# Fitting an antibody to a plasmid stabilization protein

The target is a plasmid stabilization system protein from Methylococcaceae, or possibly one domain of it.

Target sequence: MKHYQIVILPDAEQDLEASYLYIKEDSPKNALNWYQEIYSKIQKLSSLPLRCPLAPENDYFEEEIRHLIVKNYRVLFTINNDMVYILHARHGHQQWIKPQPPTT

Starting antibody Fv: VH: QVQLQQSGAELAKPGASVNLSCKASGYTSIIDINHWVKQRPGQGLEWIGYIFTPILDPSYNQQFKDKATLTADKSSSTAYMQLSRLTYEDSSVYYCARQDIRTDDEDNGIDVWGTGTTVTVSS VL: DVLMTQIPLSLPVSLGDQASISCRSSQNLVDLDGNADLEWYLQKPGQSPKLLIYKASNRASGVPDRFSGSGSGTDFTLKISRVEAEDLGVYYCFQNLYLPYTFGSGTKLEIK

Co-folded model of the target and the binder:
């Protein structure tokens, strides 16, 4: 079984921090549990990340963008070689990520 | 496997500040919660607060909000507590403790404790 | 703050006895996932506290099966089926659902 390395990119780190702090305002315990669960599910992408479906955003990008749903959050990621890059973690009510074509 | 090394005993005068450190060594999870606990001689345990390492976000017991400041340095795996405006009532043993959040598990309690740092406030 | 009341404050036993320690919280400790956020710690003389039980009934790694936790809501019990010398010390319950997290006042388990 192929093993992938997980890389949480800065935009995704910022998304996780913002959501944690938002949840903490209502319940510090829930914020900790939420972070543990989403981090755990992200780490499981080291095995069989291709089992996750293509994200709807994929229709607007050249990359194959997949998503993992954890509670009400969508974790967007892409696979390149032996790496899984976590791009974003967005609440389900947030708008689709605006397309930004790659630059060199 | 995980061990917490706390800084050495502190002797301080009333009104001063001290900085306590707590360095983790051995295998550590990338997600952990660093707690600080006070114990006066012959007394029970008082929870001071924690710092959530991935975010570097502290939460305090209100009784210690103006007394303790919790920080951490991810690169050195070290948590810190500053105690300010010391009084004789701050003379205690201070424990640091870690709670690892493992993949597939919820928090499973505070399972790694340091040996404590004694702070003595004396004129 | 959630008040954690332990009974008894002192529990003299003979080795081999069964021991039972009660902890009552001023608030319901069941979280949204249905877990009771109550833990038990043992502090032996001159040592740091040690985790025994988490989520009211789960033994921490390396804790002998003579220790068992039970209860939900506001009433919790720690039982030791056969007390050994290494079990002597002060037992604390601890809630971690509501900030500030709070310890009970402690129960000293000691030889008669």
């Amino acid at each position: 079984m192929k093993h992938y390395q997980i890389v949480i990119l800065p935009d995704a780190e910022q998304d996780l921090e913002a959501s944690y702090l938002y949840i903490k305002e209502d319940s510090p315990k829930n914020a900790l549990n939420w972070y543990q669960e989403i981090y755990s599910k992200i780490q499981k992408l080291s095995s069989l990340p291709l089992r996750c479906p293509l994200a709807p955003e994929n229709d607007y990008f050249e990359e194959e963008i997949r998503h993992l749903i954890v509670k009400n959050y969508r974790v967007l990621f892409t696979i390149n070689n032996d790496m899984v890059y976590i791009l974003h973690a967005r609440h389900g009510h947030q708008q689709w990520i605006k397309p930004q074509p790659p630059t060199t | 496997q995980v061990q917490l090394q706390q800084s050495g005993a502190e002797l301080a005068k009333p009104g001063a500040s001290v900085n306590l450190s707590c360095k983790a060594s051995g295998y550590t999870s990338i997600i952990d919660i660093n707690h600080w606990v006070k114990q006066r001689p012959g007394q029970g345990l008082e929870w001071i607060g924690y710092i959530f390492t991935p975010i570097l976000d502290p939460s305090y017991n209100q009784q210690f909000k103006d007394k303790a400041t919790l920080t951490a340095d991810k690169s050195s795996s070290t948590a810190y507590m500053q105690l300010s405006r010391l009084t004789y009532e701050d003379s205690s043993v201070y424990y640091c403790a870690r709670q690892d959040i493992r993949t597939d598990d919820e928090d499973n309690g505070i399972d790694v404790w340091g040996t404590g740092t004694t702070v003595t406030v004396s004129s | 703050d959630v008040l954690m009341t332990q009974i008894p404050l002192s529990l003299p036993v003979s080795l081999g006895d069964q021991a039972s320690i009660s902890c009552r919280s001023s608030q319901n400790l069941v979280d949204l996932d249905g877990n009771a956020d109550l833990e038990w710690y043992l502090q032996k003389p001159g040592q740091s506290p040690k985790l025994l039980i988490y989520k009211a009934s789960n033994r921490a790694s390396g804790v002998p099966d003579r220790f068992s936790g039970s209860g939900s809501g506001t009433d919790f019990t720690l039982k030791i089926s056969r007390v050994e010398a290494e079990d002597l010390g002060v037992y604390y319950c601890f809630q971690n659902l509501y900030l500030p997290y709070t310890f009970g006042s402690g129960t000293k388990l000691e030889i008669k």

The site is largely helical, running from target Glu17 to Ser40, with Lys71 on a loop. Numbering is sequential along each chain. Binder residues are always marked heavy or light; all others belong to the target. Every structure and outcome here is a computed prediction, untested by experiment.

Each trial alters the baseline, the best design so far.

## Trial 1

How would heavy p.Ile33Phe, p.Asp57Ile and p.Asp105Lys, with light p.Asp37Phe, change engagement with the target?

Prediction: It weakens greatly.

In the baseline, heavy Asp57 and light Asp37 form salt bridges with Lys24 and Lys29 respectively. Hydrophobic replacements cannot pair with these charges, a plausible cause, but the variant cannot be placed reliably, so its contacts are unknown.

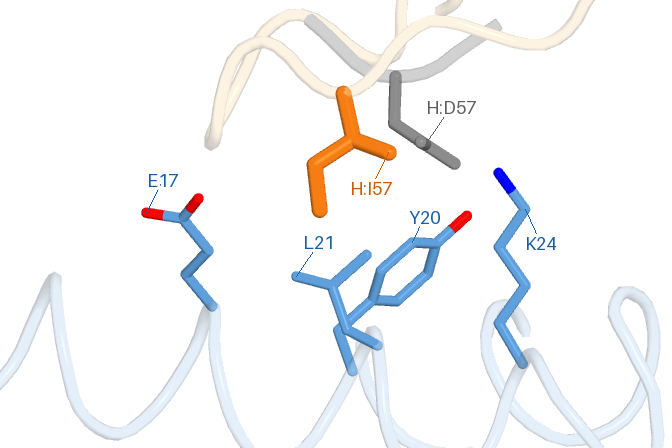
Heavy p.Asp57Ile, old side chain gray and new orange, with target Glu17, Tyr20, Leu21 and Lys24 in blue. Here and below, any dashes link polar atoms that lie close in one sampled model; the text counts only contacts that most of the models share.

## Trial 2

Does the variant with heavy p.Ile31Val and p.Phe52Leu, plus light p.Asn96Gln and p.Leu97Gly, bind less well than the baseline?

Prediction: Yes, far less well.

Heavy Val31 still meets Tyr35 and Tyr39, heavy Leu52 still meets Tyr20, Leu32 and Tyr35, and both light positions still graze Lys29. These unchanged partners do not explain the loss, though smaller side chains may fit more loosely.

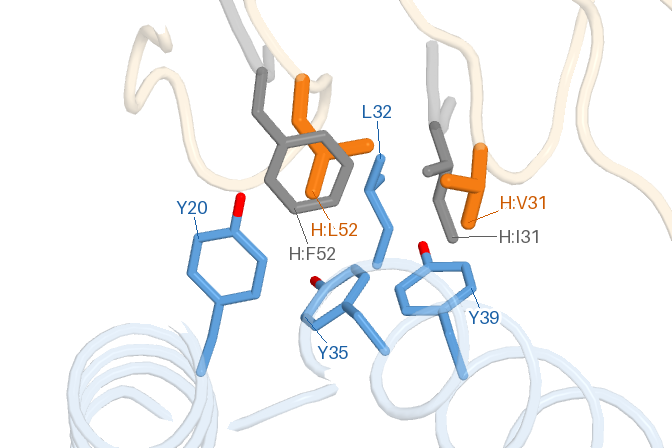
Heavy p.Phe52Leu and p.Ile31Val with target Tyr20, Leu32, Tyr35 and Tyr39.

## Trial 3

With light p.Leu97Glu and p.Leu99Lys, would the binder hold on more firmly?

Prediction: No, much less firmly.

Light Leu99 rests against Pro28, which lysine hardly reaches. Light Glu97 only brushes Lys29, as leucine does, and forms no salt bridge. The binder seems to surrender hydrophobic contact for charges that find no partner.

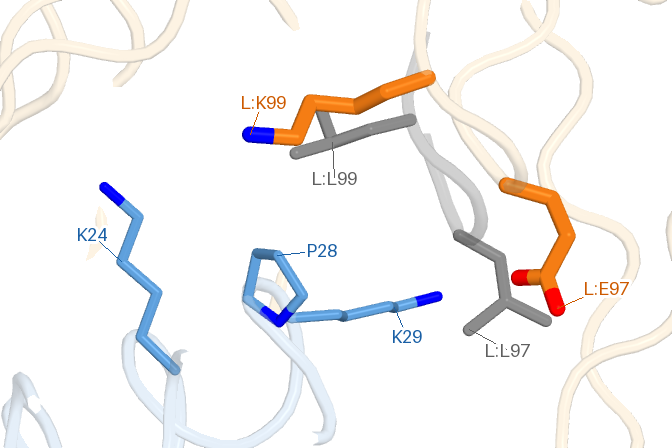
Light p.Leu99Lys and p.Leu97Glu with target Lys24, Pro28 and Lys29.

## Trial 4

Could heavy p.Phe52Thr with light p.Leu32Asn boost affinity?

Prediction: No, it likely reduces binding.

Heavy Phe52 spans Tyr20, Leu32 and Tyr35, whereas threonine merely grazes Tyr20. Neighbouring contacts rearrange, apparently without making up for the ring. Light position 32 remains at the fringe of Asn30.

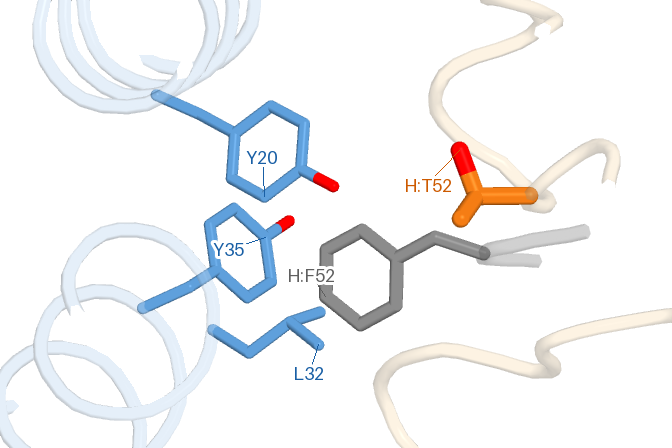
Heavy p.Phe52Thr with target Tyr20, Leu32 and Tyr35.

## Trial 5

Up, down or flat: how do heavy p.Ile31Leu and p.Ile55Val affect binding?

Prediction: Up, and both enter the baseline.

Heavy Leu31 keeps Tyr35 and Tyr39 and adds Gln36. Heavy Val55, although smaller, keeps Glu17 and Tyr20 and adds Leu21 and Tyr35. Both remain hydrophobic, which suggests the pair improves the match in shape.

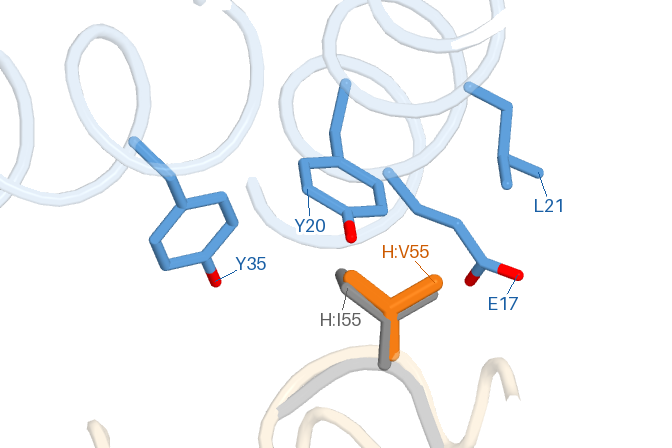
Heavy p.Ile55Val with target Glu17, Tyr20, Leu21 and Tyr35.

## Trial 6

How would heavy p.Ile101Met and p.Asp104Pro, with light p.Leu32Ser and p.Asp33Tyr, change engagement?

Prediction: It strengthens, and all four are carried forward.

Heavy Met101 retains packing against Leu32 and Gln36 and adds a backbone hydrogen bond to Gln36. Heavy Pro104 meets Gln36 and Ser40, where aspartate has no lasting partner.

Both light positions, previously marginal, now engage: light Ser32 hydrogen-bonds to Asn30, while light Tyr33 lies against Asn33, Glu37 and Lys71 and hydrogen-bonds to Glu37. The broader interface probably helps, though no single substitution can take the credit.

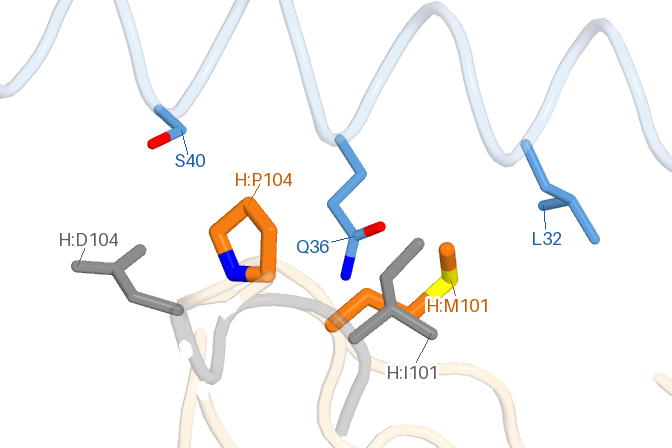
Heavy p.Ile101Met and p.Asp104Pro with target Leu32, Gln36 and Ser40.

## Trial 7

Does the variant with heavy p.Phe52Leu and p.Asp57Tyr bind less well than the baseline?

Prediction: Yes, by a wide margin.

Heavy Asp57 touches Tyr20 and Leu21 and pairs with Lys24; tyrosine keeps only Leu21. Heavy Leu52 retains the ring's partners. The lost salt bridge, the lost aromatic surface at heavy position 52, or both could be responsible.

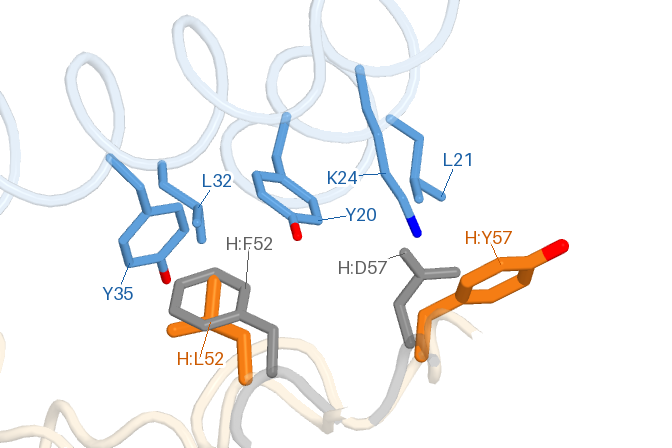
Heavy p.Phe52Leu and p.Asp57Tyr with target Tyr20, Leu21, Lys24, Leu32 and Tyr35.

## Trial 8

Given heavy p.Leu31Met and light p.Ser32Asp, would the binder hold on more firmly?

Prediction: Yes, more firmly, and both join the baseline.

Going into this trial, heavy Leu31 contacts only Tyr35 and Tyr39; the longer, flexible methionine reaches Gln36 too. Light Asp32 preserves serine's hydrogen bond to Asn30 and also nestles against that residue. Either closer fit may contribute.

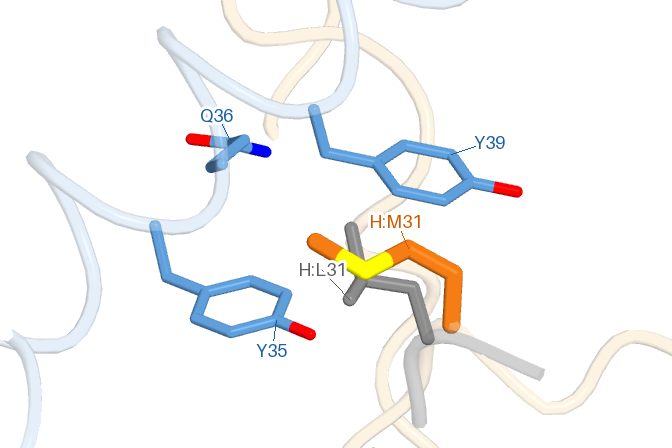
Heavy p.Leu31Met with target Tyr35, Gln36 and Tyr39.

## Trial 9

Could heavy p.Met31Ser, p.Pro58Trp and p.Ser59Gln, with light p.Asp32Leu, boost affinity?

Prediction: No, binding likely falls sharply.

Heavy Ser31 only skims Tyr35, abandoning methionine's patch. Heavy positions 58 and 59 lose their hydrogen bonds to Lys24, and light Leu32 touches Asn30 without bonding to it. These losses probably accumulate.

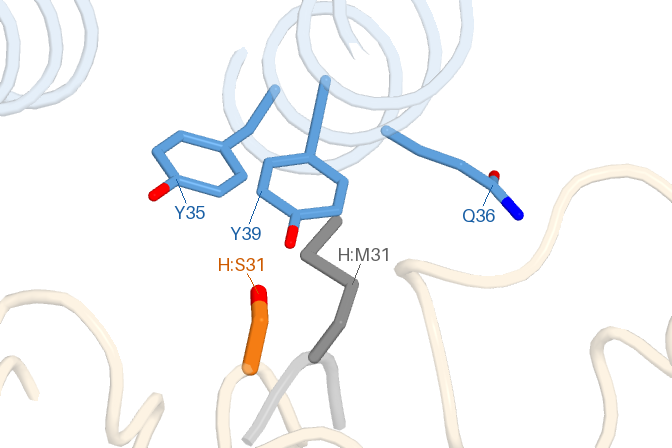
Heavy p.Met31Ser with target Tyr35, Gln36 and Tyr39.

## Trial 10

Up, down or flat: where does binding go with heavy p.Phe52Leu and light p.Asp37Tyr?

Prediction: Down.

Heavy Leu52 keeps Tyr20 and Leu32 but loses Tyr35. Light Tyr37 leans on Lys29 and hydrogen-bonds to Asn33, yet forfeits the salt bridge, while light Asp32 loses Asn30. The new contacts appear insufficient compensation.

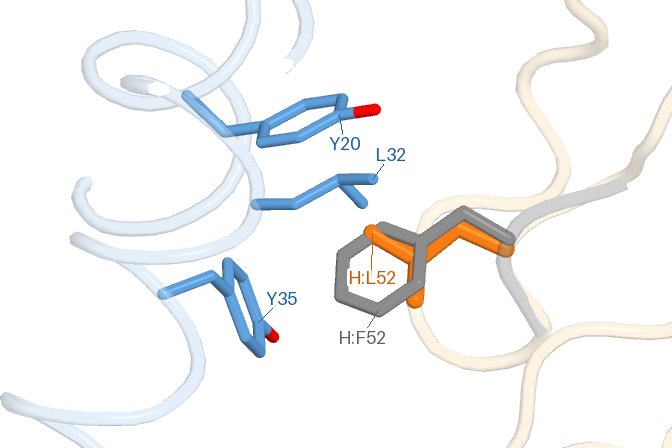
Heavy p.Phe52Leu with target Tyr20, Leu32 and Tyr35.

## Trial 11

How would heavy p.Ser59Asp and light p.Asn96Asp change engagement?

Prediction: It stays about the same, and neither is kept.

Heavy Asp59 turns a hydrogen bond with Lys24 into a salt bridge, though heavy Pro58 loses its backbone bond there. Light Asp96 keeps its backbone bond to Lys29 and adds a salt bridge. Each lysine already has an acidic partner, so another may offer little.

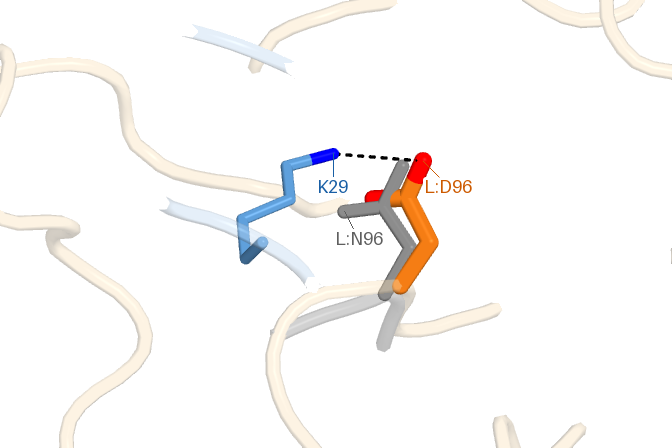
Light p.Asn96Asp with target Lys29.

## Trial 12

Does the variant with heavy p.Ser59Ile and light p.Tyr33Asp bind less well than the baseline?

Prediction: Yes, less well.

Light Tyr33 rests on Asn33 and Lys71, whereas the short aspartate scarcely reaches Asn33. Heavy Ile59 exchanges a hydrogen bond to Lys24 for packing against Lys24 and Pro28, apparently too little to offset the losses.

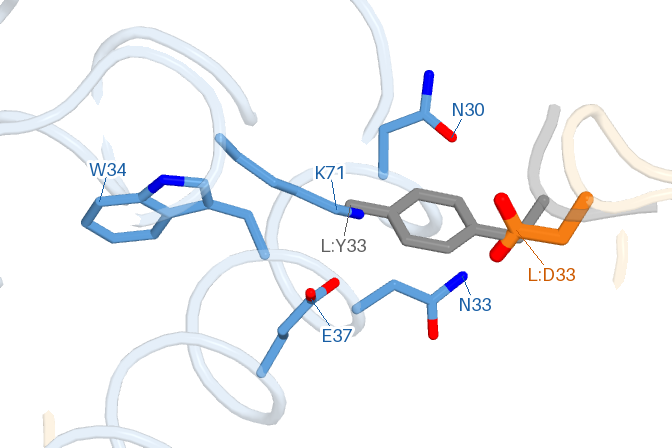
Light p.Tyr33Asp with target Asn30, Asn33, Trp34, Glu37 and Lys71.

## Trial 13

With heavy p.Phe52Leu and p.Arg102Asn, plus light p.Tyr33Phe and p.Leu97Phe, would the binder hold on more firmly?

Prediction: No, far less firmly.

Light Phe33, lacking the hydroxyl, keeps Asn33 but loses Lys71. Heavy Leu52 and light Phe97 retain their partners, and heavy position 102 stays peripheral. Elsewhere, heavy Tyr50 leaves Leu32 and heavy Pro58 loses its bond to Lys24. No single cause stands out.

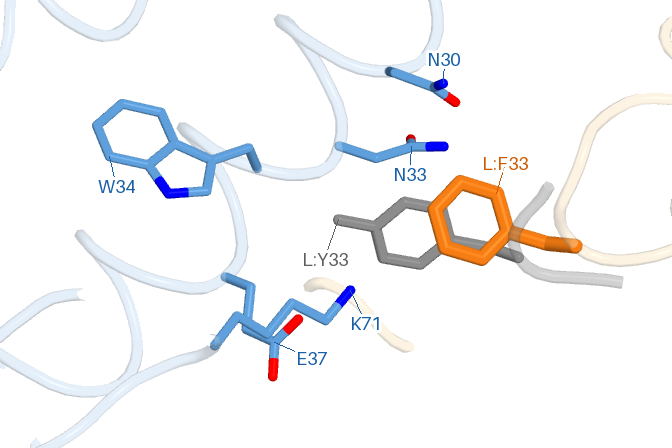
Light p.Tyr33Phe with target Asn30, Asn33, Trp34, Glu37 and Lys71.

## Trial 14

Could heavy p.Phe52Trp with light p.Tyr101Phe boost affinity?

Prediction: No, it likely reduces binding greatly.

Heavy Trp52 still meets Tyr20, Leu32 and Tyr35, while light Phe101 loses tyrosine's faint contact with Lys29 and Leu32. These changes hardly explain so large a drop; the bulkier ring may fit poorly, or the missing hydroxyl may matter.

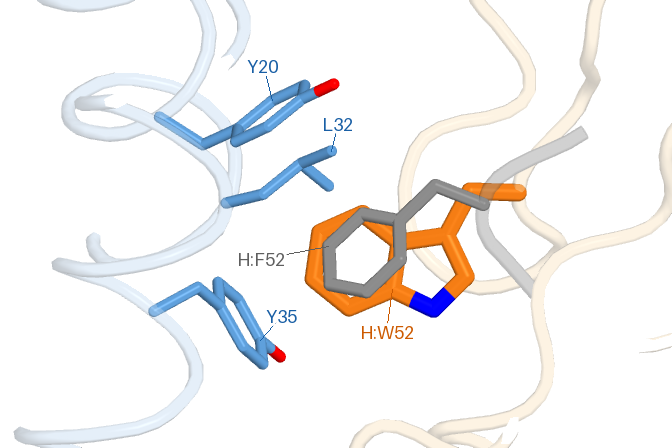
Heavy p.Phe52Trp with target Tyr20, Leu32 and Tyr35.

## Trial 15

Up, down or flat: how do heavy p.Tyr50Trp and light p.Asp37Trp affect binding?

Prediction: Down, steeply.

Heavy Trp50 touches Leu32 as tyrosine does. Light Trp37 replaces the Lys29 salt bridge with packing, and light Asp32 loses Asn30. Heavy Asp107 now pairs with Lys29 without rescuing the design, so bulk may matter alongside charge.

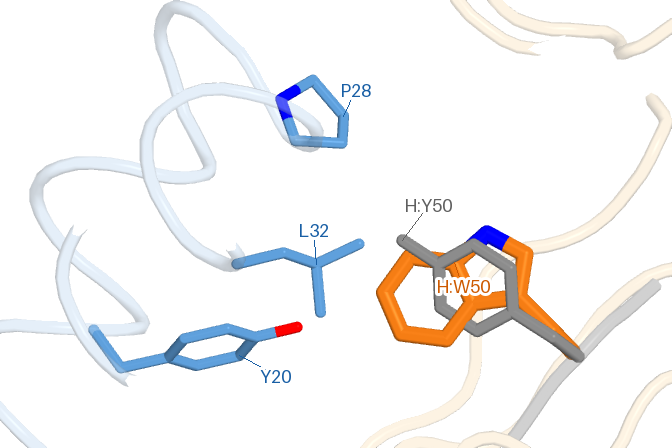
Heavy p.Tyr50Trp with target Tyr20, Pro28 and Leu32.

## Trial 16

How would heavy p.Pro54Leu and p.Ser59Arg, with light p.Asp37Ser and p.Tyr101Met, change engagement?

Prediction: It weakens greatly.

The modelled complex is too uncertain to read. In the baseline, heavy Pro54 sits against Tyr35, heavy Ser59 bonds to Lys24 and light Asp37 pairs with Lys29. Adding a positive charge and removing a negative one plausibly suits these lysines poorly.

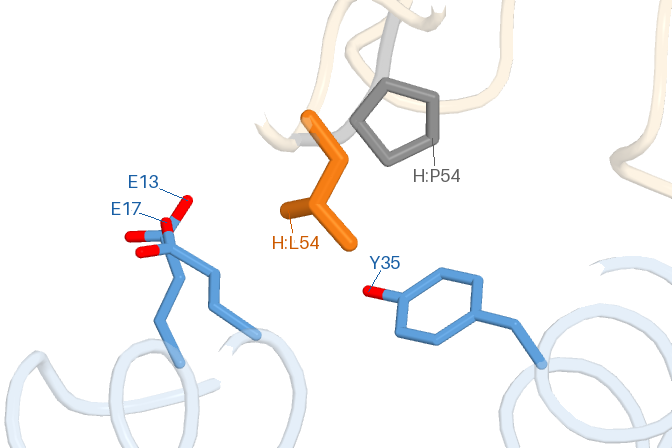
Heavy p.Pro54Leu with target Glu13, Glu17 and Tyr35.

## Trial 17

Does the variant with heavy p.Met101Asp and p.Pro104Ile bind less well than the baseline?

Prediction: Yes, less well.

Both replacements only graze Gln36. Heavy position 101 loses Leu32, and backbone bonds to Gln36 vanish there and at heavy Thr103. A charge probably suits Leu32 poorly, and proline's rigidity may help position the loop.

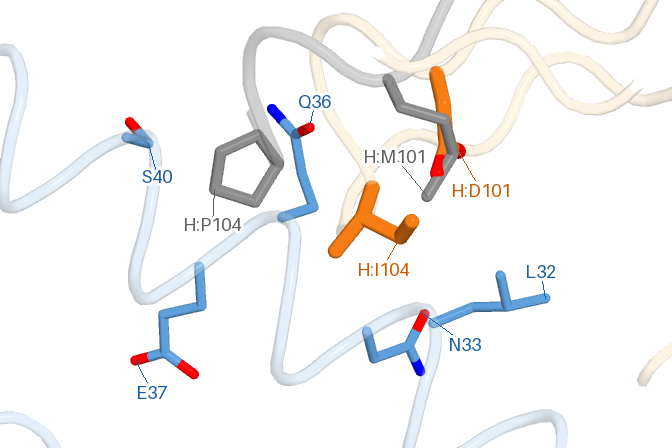
Heavy p.Met101Asp and p.Pro104Ile with target Leu32, Asn33, Gln36, Glu37 and Ser40.

## Trial 18

Given heavy p.Ser59Gly and light p.Tyr33Arg, would the binder hold on more firmly?

Prediction: No, about as firmly as before, and the baseline stands.

Light Arg33 gives up Lys71 but hydrogen-bonds to Asn33 and Gln36. Heavy Gly59 loses serine's bond to Lys24, and light Asp32 switches from Asn30 to Asn33. Gains and losses may cancel.

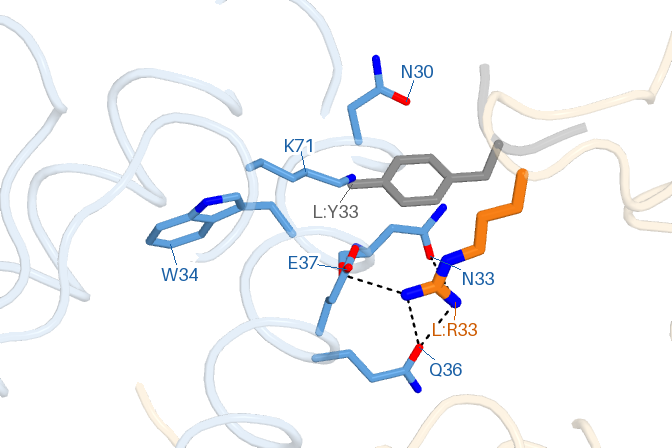
Light p.Tyr33Arg with target Asn30, Asn33, Trp34, Gln36, Glu37 and Lys71.

## What does this target want?

The best design comes from trial 8 and is predicted to bind far better than the start. Relative to the start, it carries heavy p.Ile31Met, p.Ile55Val, p.Ile101Met and p.Asp104Pro, with light p.Leu32Asp and p.Asp33Tyr.

Final sequence: VH: QVQLQQSGAELAKPGASVNLSCKASGYTSIMDINHWVKQRPGQGLEWIGYIFTPVLDPSYNQQFKDKATLTADKSSSTAYMQLSRLTYEDSSVYYCARQDMRTPDEDNGIDVWGTGTTVTVSS VL: DVLMTQIPLSLPVSLGDQASISCRSSQNLVDDYGNADLEWYLQKPGQSPKLLIYKASNRASGVPDRFSGSGSGTDFTLKISRVEAEDLGVYYCFQNLYLPYTFGSGTKLEIK

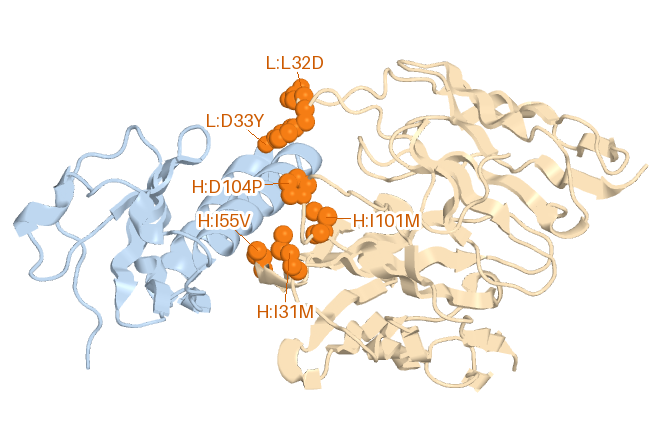
The final complex, target pale blue and binder pale orange, with side chains that differ from the start as orange spheres.

The predictions favor a fitted hydrophobic surface over Tyr20, Leu32, Tyr35 and Tyr39, supplied by heavy Met31, Ile33, Tyr50, Phe52, Pro54 and Val55. Heavy Met101 and Pro104 extend it along Gln36, and light Leu99 covers Pro28.

Around that surface, they favor acids at heavy position 57 and light position 37, facing Lys24 and Lys29, and a small hydrogen-bonding residue at light position 32 for Asn30. Light position 33 appears to need reach and a polar tip, as tyrosine or perhaps arginine provides.

They disfavor removing those acids, shrinking heavy position 31, or putting charges at heavy position 101 or light position 99, while extra acids near the lysines bring no clear gain. Every variant replacing heavy Phe52, whether smaller or larger, fares worse. Because substitutions always come in groups, each of these preferences remains an inference.